# Designing a helical minibinder against ribosomal protein bS20

An arginine midway along a strongly basic helix is the landmark of this site on bS20, a protein of the small ribosomal subunit, here from candidate phyla bacteria. The binder is an 89-residue miniprotein that lays its second helix across the site. All structures are computed, and each effect comes from comparing predicted interfaces rather than from measurement.

Target sequence: MPIKDAGKKDVRQNERRQVRNLRKKRELHDLIQDFDNAIKDEKFAEAEQMLPTIQKKLDKASNSFLKRGRAQRKVSRLNKRLNTAKASA

Starting binder: MSEEERIEIIMEYVYKMVEFLDKNSDELVKKFKEPKEKRKALIALFQILDILEEYEDMLEDNEEDREKYKRNLEPKKKLKSLIKRIASQ

In silico complex, binder last:
């Protein structure tokens, strides 16, 4: 079967999506790093206040570049980090 | 080099690191008693555990990936145990 010209249009659209997803991944990574730094600095209230924002961004990522199950597990792991660090302080 | 090949190379380094941590776990538990150093150690260990769990999340239901999943189990157990020991002192 011949390759149709529609494939060229789909490639360009996919490339734009990849750029947007990379930017969002970087933003999320930076936010989680800030969360971890807050925990390291004993700023547990600050870290806890970041969780709703991180969860919101993870939920949005589950609609694009991160499967929903992975997003929920990642939120669960961040909560565990905070709770463990608080309990051992 | 493909992304998949890069991930597998990273995982080999991660497994070696977990073996080192496990082999030296008694010393690490003793070393990280001070609250600030303990928090830094816990965050570092959680970040390593995160790598193992995110790798596991990428695996599919096929023969090759089932072997990778099985290989991942013991390193996860070792890290969770070390985290627990450091956190509980």
């Amino acid at each position: 079967m011949p390759i149709k010209d529609a494939g060229k249009k789909d490639v360009r659209q996919n490339e734009r999506r990849q750029v947007r997803n990379l930017r969002k991944k970087r933003e999320l990574h930076d936010l989680i790093q800030d969360f971890d730094n807050a925990i390291k600095d004993e700023k547990f209230a600050e870290a806890e206040q970041m969780l709703p924002t991180i969860q919101k961004k993870l939920d949005k990522a589950s609609n694009s570049f991160l499967k929903r199950g992975r997003a929920q597990r990642k939120v669960s792991r961040l909560n565990k980090r905070l709770n463990t660090a608080k309990a051992s302080a | 080099m493909s992304e998949e090949e890069r991930i597998e190379i990273i995982m080999e380094y991660v497994y070696k690191m977990v073996e080192f941590l496990d082999k030296n776990s008694d010393e690490l538990v003793k070393k990280f008693k001070e609250p600030k150093e303990k928090r830094k150690a816990l965050i570092a260990l959680f970040q390593i555990l995160d790598i193992l769990e995110e790798y596991e999340d990428m695996l599919e239901d096929n023969e090759e990936d089932r072997e990778k999943y099985k290989r991942n189990l013991e390193p996860k157990k070792k890290l969770k145990s070390l985290i627990k020991r450091i956190a509980s002192q």

That arginine is R77, and it shares its helix with R70, R73, K74, K80 and R81. Binder residues D50, E53, E54 and D57 face this positive strip. Further along, binder F46 rests against target R81 and T84, while binder R39, I43 and Q47 meet a neighbouring target helix and its loop, from D36 to F44. Every swap below is in the binder.

## 1. Positions 47 and 54

With Q47->Y and E54->R, predicted affinity falls steeply from the starting level. Q47 donates a hydrogen bond to target D36, and E54 forms a salt bridge with target K74; the variant has no reliable placement. Arginine probably meets repulsion from the basic strip, though the bulky tyrosine may also contribute.

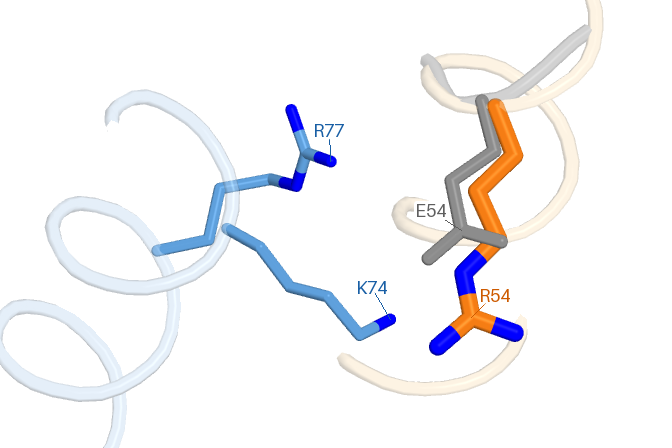
E54->R beside target K74 and R77, overlaid on the earlier pose, with the old side chain gray, the new one orange and target residues blue. These views use one predicted model apiece and draw its polar contacts as dashes; a bond that most other predictions lack is treated as absent in the text.

## 2. Positions 39 and 50

R39->S and D50->F make a much poorer predicted binder, with no dependable binding mode. Binder R39 hydrogen-bonds to the backbone of target I39 and K40 and pairs with target E42, a reach that serine lacks. Phenylalanine, in turn, cannot reproduce the salt bridges from D50 to target R77 and R81.

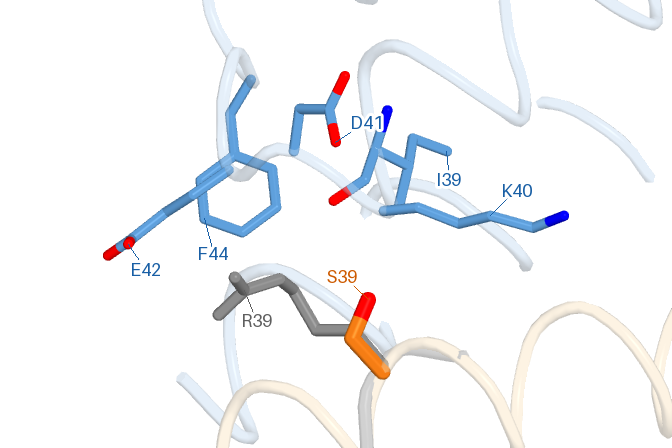
R39->S overlaid on the earlier pose, near target I39, K40, E42 and F44.

## 3. Positions 38 and 53

Predicted affinity drops sharply after K38->I and E53->W, and the model cannot settle on a complex. Binder K38 only grazes target S88, whereas E53 lies against target R77 and pairs with its charge. Replacing that carboxylate with a large ring is the likelier cause, but neither swap is tested alone.

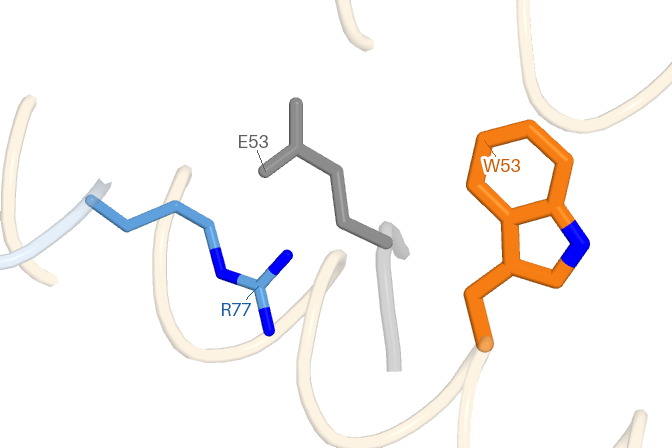
E53->W next to target R77, superimposed on the earlier pose.

## 4. Positions 47 and 58

The design carrying Q47->M and M58->F is a far poorer predicted binder, and its placement is uncertain. Methionine lacks the amide through which Q47 bonds to target D36. Phenylalanine adds bulk where binder M58 just brushes target R70, so lost polarity and crowding are both plausible explanations.

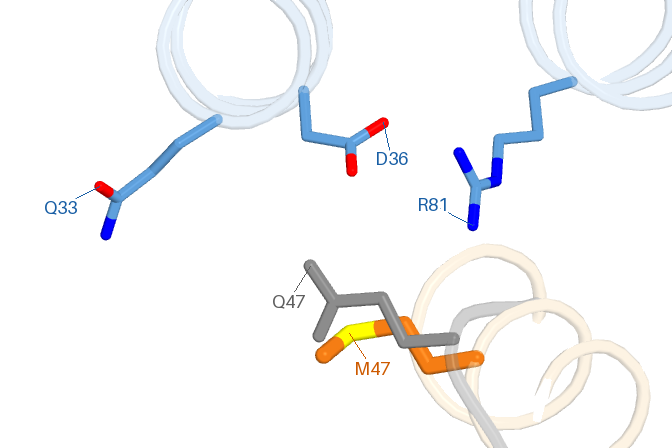
Q47->M with target Q33, D36 and R81.

## 5. Positions 53 and 54

E53->D and E54->D leave predicted affinity essentially unchanged. Binder D53 keeps the packing and salt bridge with target R77, while D54 holds target K74 and also reaches R77. Charge appears to matter more here than side-chain length. With no clear gain, the starting sequence remains the best design so far.

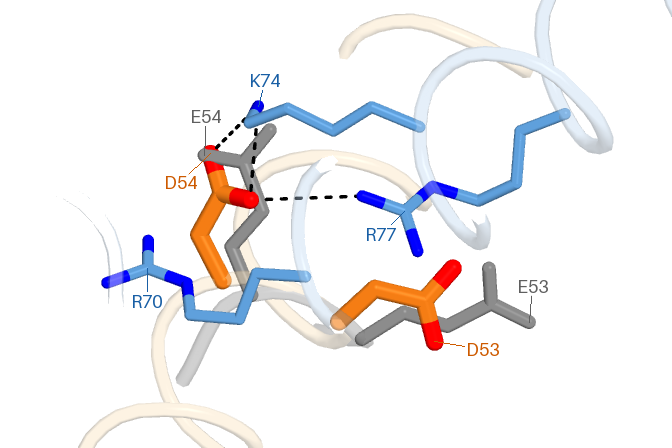
E53->D and E54->D facing target R70, K74 and R77.

## 6. Positions 40 and 46

Pairing K40->L with F46->Y makes predicted affinity fall heavily. Binder K40 has only a glancing contact with target K40, but the F46 ring sits against target R81 and T84. The added hydroxyl may be hard to accommodate there, although without a trustworthy pose the contacts cannot explain the loss.

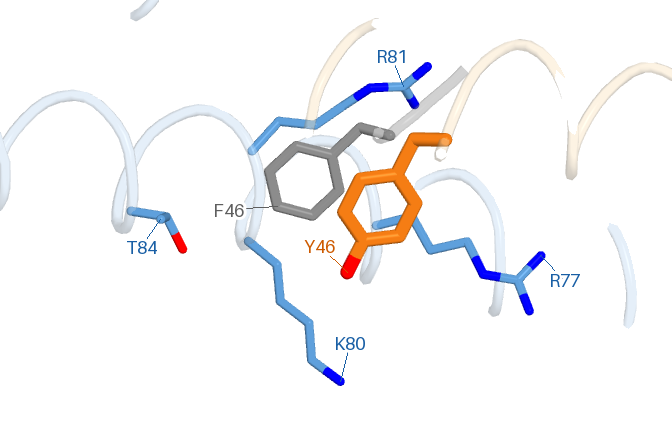
F46->Y among target R77, K80, R81 and T84.

## 7. Positions 42 and 53

L42->Q with E53->Q gives a poorer predicted binder. Binder L42 skims target T84 and S88, and its replacement gains a hydrogen bond to S88. Binder Q53 still rests on target R77 but, being neutral, loses the salt bridge. The new hydrogen bond may be insufficient compensation for that charge.

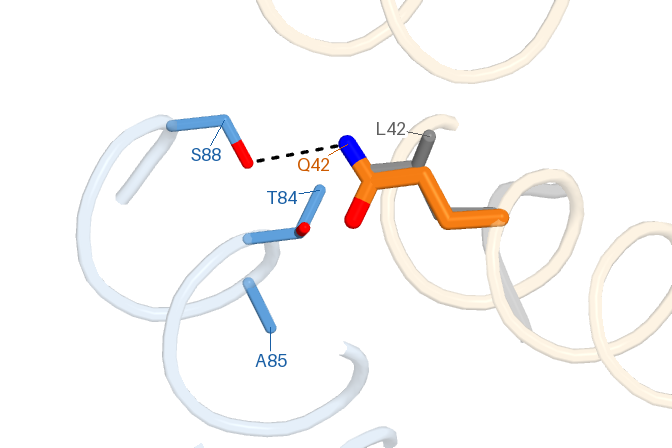
L42->Q near target T84, A85 and S88.

## 8. Positions 42 and 47

Predicted affinity falls with L42->M and Q47->R. Binder M42 settles against target T84, and R47 forms a salt bridge with target D36, but it also brings positive charge close to target K40.

The surrounding contacts shift too. Binder F46 leaves target T84 for R77, which binder L49 also meets; binder E53 moves its packing from R77 to R70; and binder D50 loses its bridge to R81. Repulsion and rearrangement may together outweigh the new ion pair.

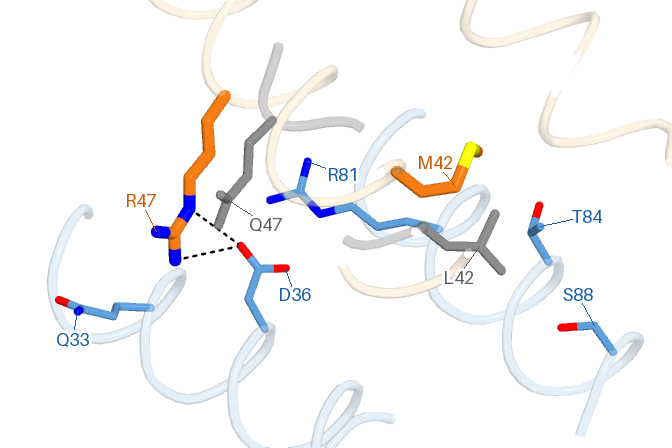
Q47->R and L42->M with target Q33, D36, R81, T84 and S88.

## 9. Positions 43 and 58

I43->E and M58->T yield a far poorer predicted binder that finds no convincing pose. Binder I43 nestles against target D36, I39 and K40. A glutamate there would put charge beside both an aspartate and a hydrophobic side chain, which seems more damaging than altering the marginal contact of binder M58 with target R70.

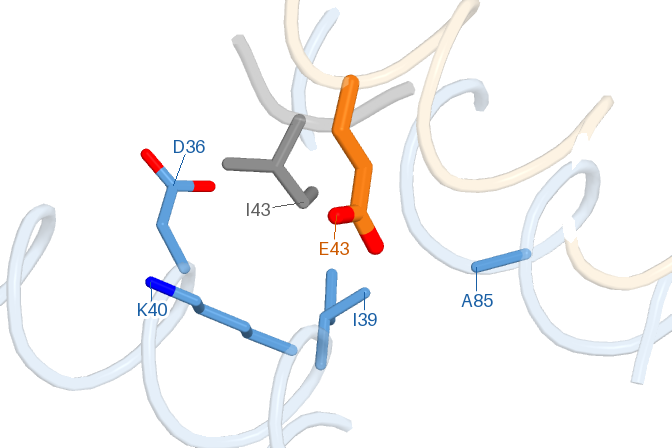
I43->E beside target D36, I39, K40 and A85.

## 10. Positions 42 and 54

After L42->H and E54->D, predicted affinity falls a long way, and no reliable complex emerges. Binder E54 pairs with target K74, as aspartate also does in design 5. Suspicion therefore leans toward the histidine, although the faint contacts of binder L42 with target T84 and S88 do not explain so large a loss.

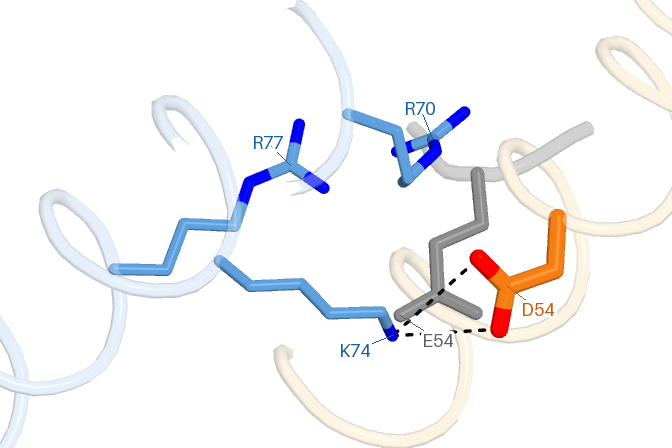
E54->D with target R70, K74 and R77.

## 11. Positions 43 and 58

With I43->V and M58->E, predicted affinity rises. The smaller valine preserves the packing against target D36, I39 and K40, and binder R39 now also leans on target K40. Binder E58 turns a faint contact with target R70 into a salt bridge. Extending the acidic row is a plausible source of the gain, though the swaps are not separated. Both are kept in what is now the best design so far.

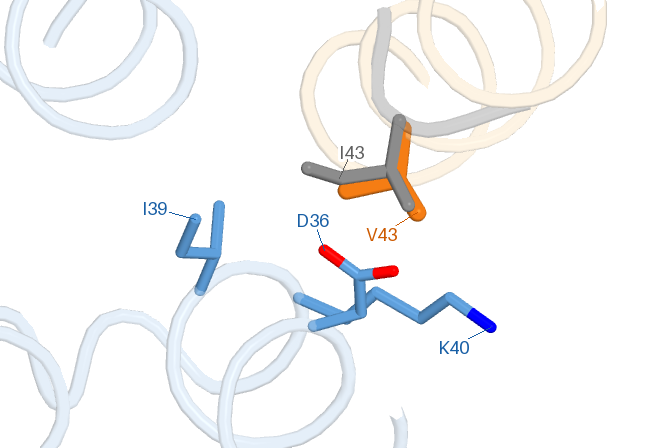
I43->V against target D36, I39 and K40.

## 12. Positions 39 and 57

R39->I and D57->E make a better predicted binder than design 11. Isoleucine gives up the arginine's backbone hydrogen bonds and its salt bridge with target E42, and instead lies against target I39, E42, A85 and A89. Binder P35, K38 and F46 gain contacts with target A89, S88 and K80, respectively.

Binder E57 does what D57 does in design 11: it makes a backbone hydrogen bond with target R70, rests on R70 and R73, and pairs with R73 and R77. The visible change is thus mainly closer packing along the end of the target's helix, which may explain the gain. Both swaps carry forward into the new best design so far.

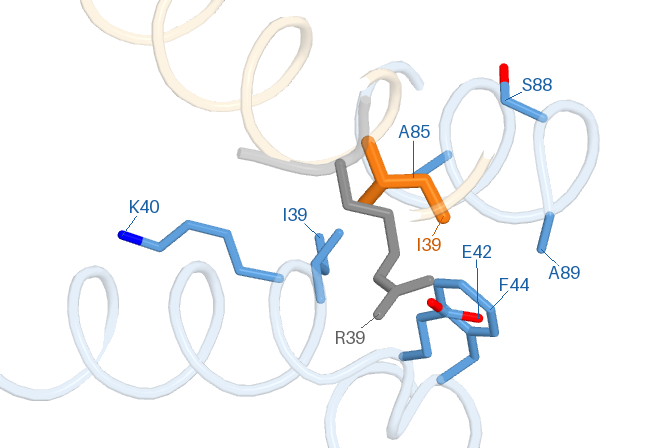
R39->I among target I39, E42, F44, A85, S88 and A89.

## 13. Positions 36 and 53

Against design 12, K36->L and E53->Q lower predicted affinity greatly, leaving the pose unresolved. Binder K36 hardly reaches target E42, and E53 here lies on target R77 without a salt bridge. Longer-range attraction from either charge could matter, but the contacts alone do not account for the result.

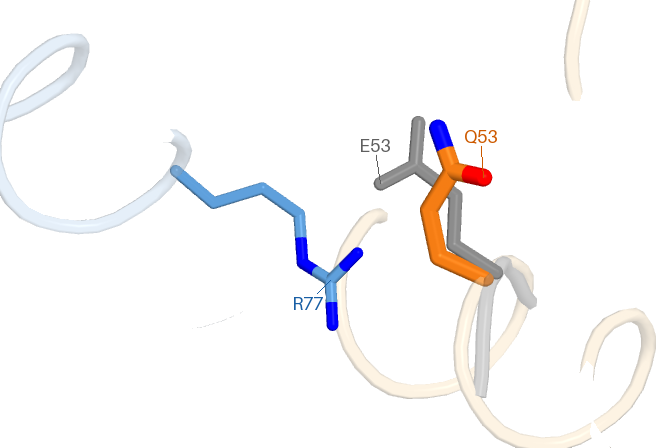
E53->Q beside target R77, overlaid on the earlier pose.

## 14. Positions 38 and 54

A much poorer predicted binder results from K38->E and E54->L, with no credible placement. In the best design so far, binder K38 rests on target S88 and E54 bridges target K74 and R77. Leucine cannot make those ion pairs, a likely cost alongside any effect of reversing the charge at position 38.

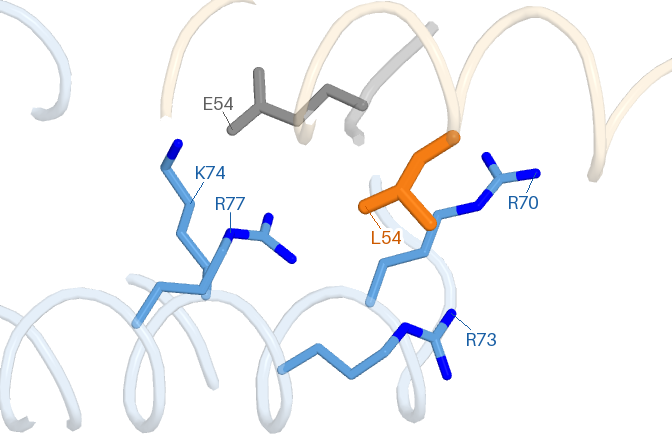
E54->L superimposed on the earlier pose, with target R70, R73, K74 and R77.

## 15. Positions 57 and 58

E57->K together with E58->I sends predicted affinity far down, and the complex becomes uncertain. Binder E57 pairs with target R73 and R77, and E58 with target R70. Removing both acids while introducing a lysine probably turns attraction into repulsion at this end of the interface.

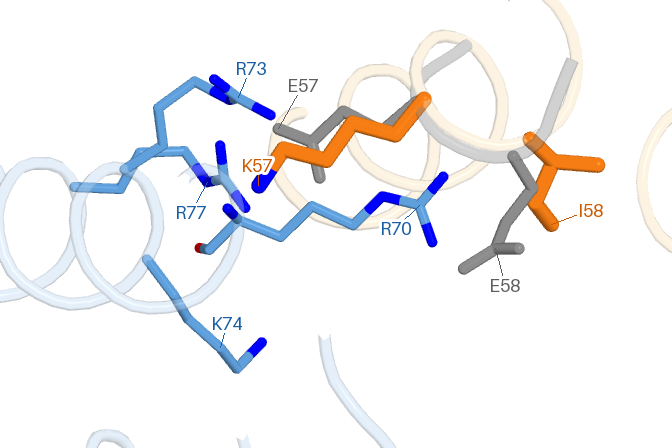
E57->K and E58->I overlaid on the earlier pose, facing target R70, R73, K74 and R77.

## 16. Positions 40 and 54

The combination of K40->R and E54->R is a far poorer predicted binder, without a well-defined pose. The first swap conserves charge where binder K40 touches target K40. The second puts a cation in place of the partner of target K74 and R77. Design 1 shares this reversal, which strengthens the inference that it is unfavorable.

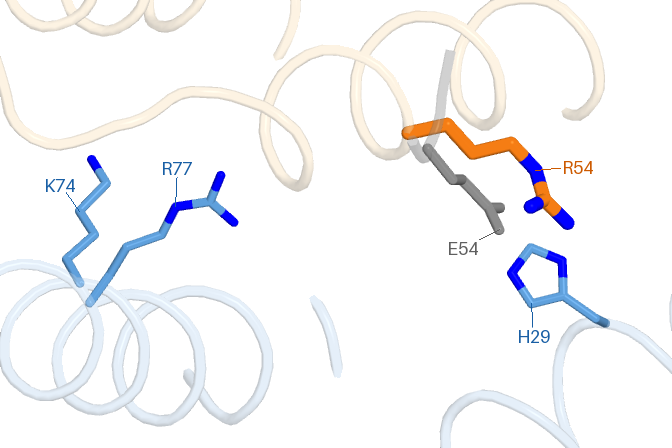
E54->R near target H29, K74 and R77.

## 17. Positions 46 and 53

Predicted affinity falls steeply with F46->R and E53->R, and the model offers no secure arrangement. Binder F46 lies on target K80, R81 and T84, and E53 on target R77. An aromatic ring can rest against long basic side chains, whereas arginines at both positions probably repel them.

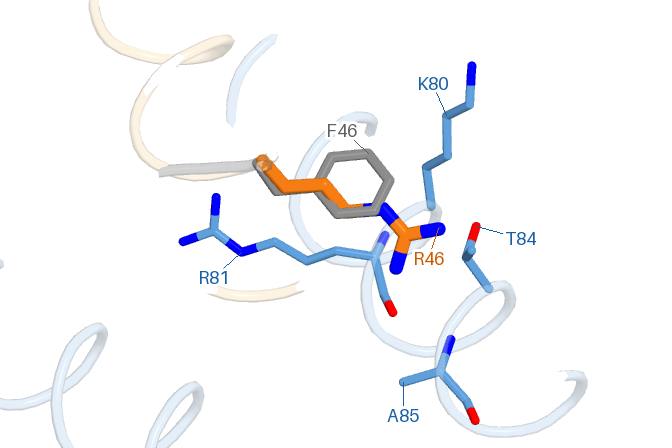
F46->R superimposed on the earlier pose, beside target K80, R81, T84 and A85.

## 18. Positions 39 and 54

I39->R and E54->D produce a poorer predicted binder. Binder D54 retains the salt bridges to target K74 and R77, and binder E60 gains one with target R73. The restored arginine recovers its bonds to the backbone of target I39 and K40 and to E42, but binder P35, K38 and F46 lose target A89, S88 and K80.

These are the contacts gained in design 12. Their disappearance suggests that isoleucine seats the helix better than arginine, despite its lack of polar bonds.

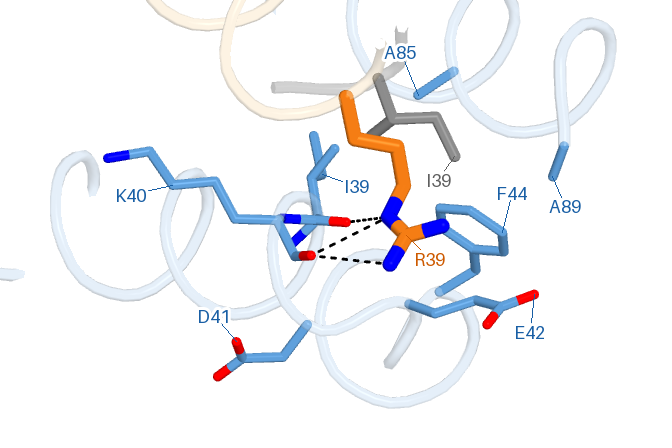
I39->R with target I39, K40, E42, F44, A85 and A89.

## 19. Positions 46 and 54

With F46->K and E54->D, predicted affinity falls markedly, and no pose can be trusted. Aspartate preserves the bridges of binder E54 to target K74 and R77 in designs 5 and 18. The lysine is therefore the likelier cause, since it replaces the ring lying on target K80, R81 and T84 with another positive charge.

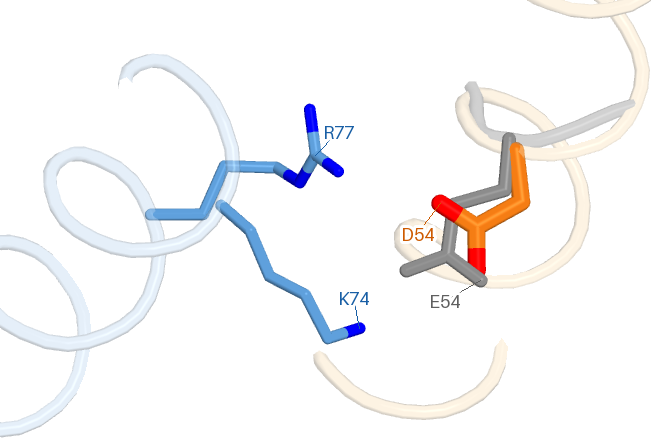
E54->D next to target K74 and R77, overlaid on the earlier pose.

## The resulting interface

Design 12 is the best overall. It carries R39->I, I43->V, D57->E and M58->E, has a confidently modelled interface, and is a far better predicted binder than the starting sequence.

Final binder: MSEEERIEIIMEYVYKMVEFLDKNSDELVKKFKEPKEKIKALVALFQILDILEEYEEELEDNEEDREKYKRNLEPKKKLKSLIKRIASQ

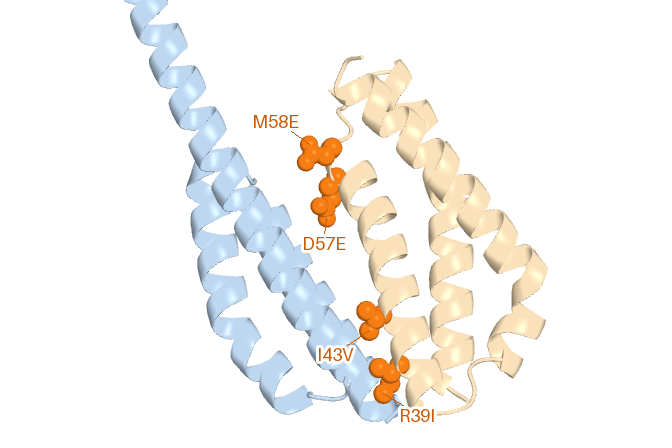
The whole final complex, with the target pale blue, the binder pale orange and side chains that differ from the start as orange spheres.

The predictions favor a helix with an acidic end and a more hydrophobic end, although paired swaps leave individual contributions uncertain. Binder positions 50, 53, 54, 57 and 58 are best given carboxylates to face target R70, R73, K74, R77 and R81. Aspartate and glutamate can both make the contacts at 53, 54 and 57.

At the other end, the predictions favor isoleucine at binder position 39, against target I39, A85 and A89, and a branched aliphatic residue at 43, against target D36, I39 and K40. Phenylalanine at 46 covers target K80, R81 and T84, while glutamine at 47 offers target D36 a neutral hydrogen-bond donor.

The changes to avoid, on these predictions, are neutralizing or reversing the acidic row, adding positive charge at 46 or 47, placing an acid at 43, and substituting even tyrosine for F46. A new salt bridge appears worthwhile only when it leaves the surrounding packing intact.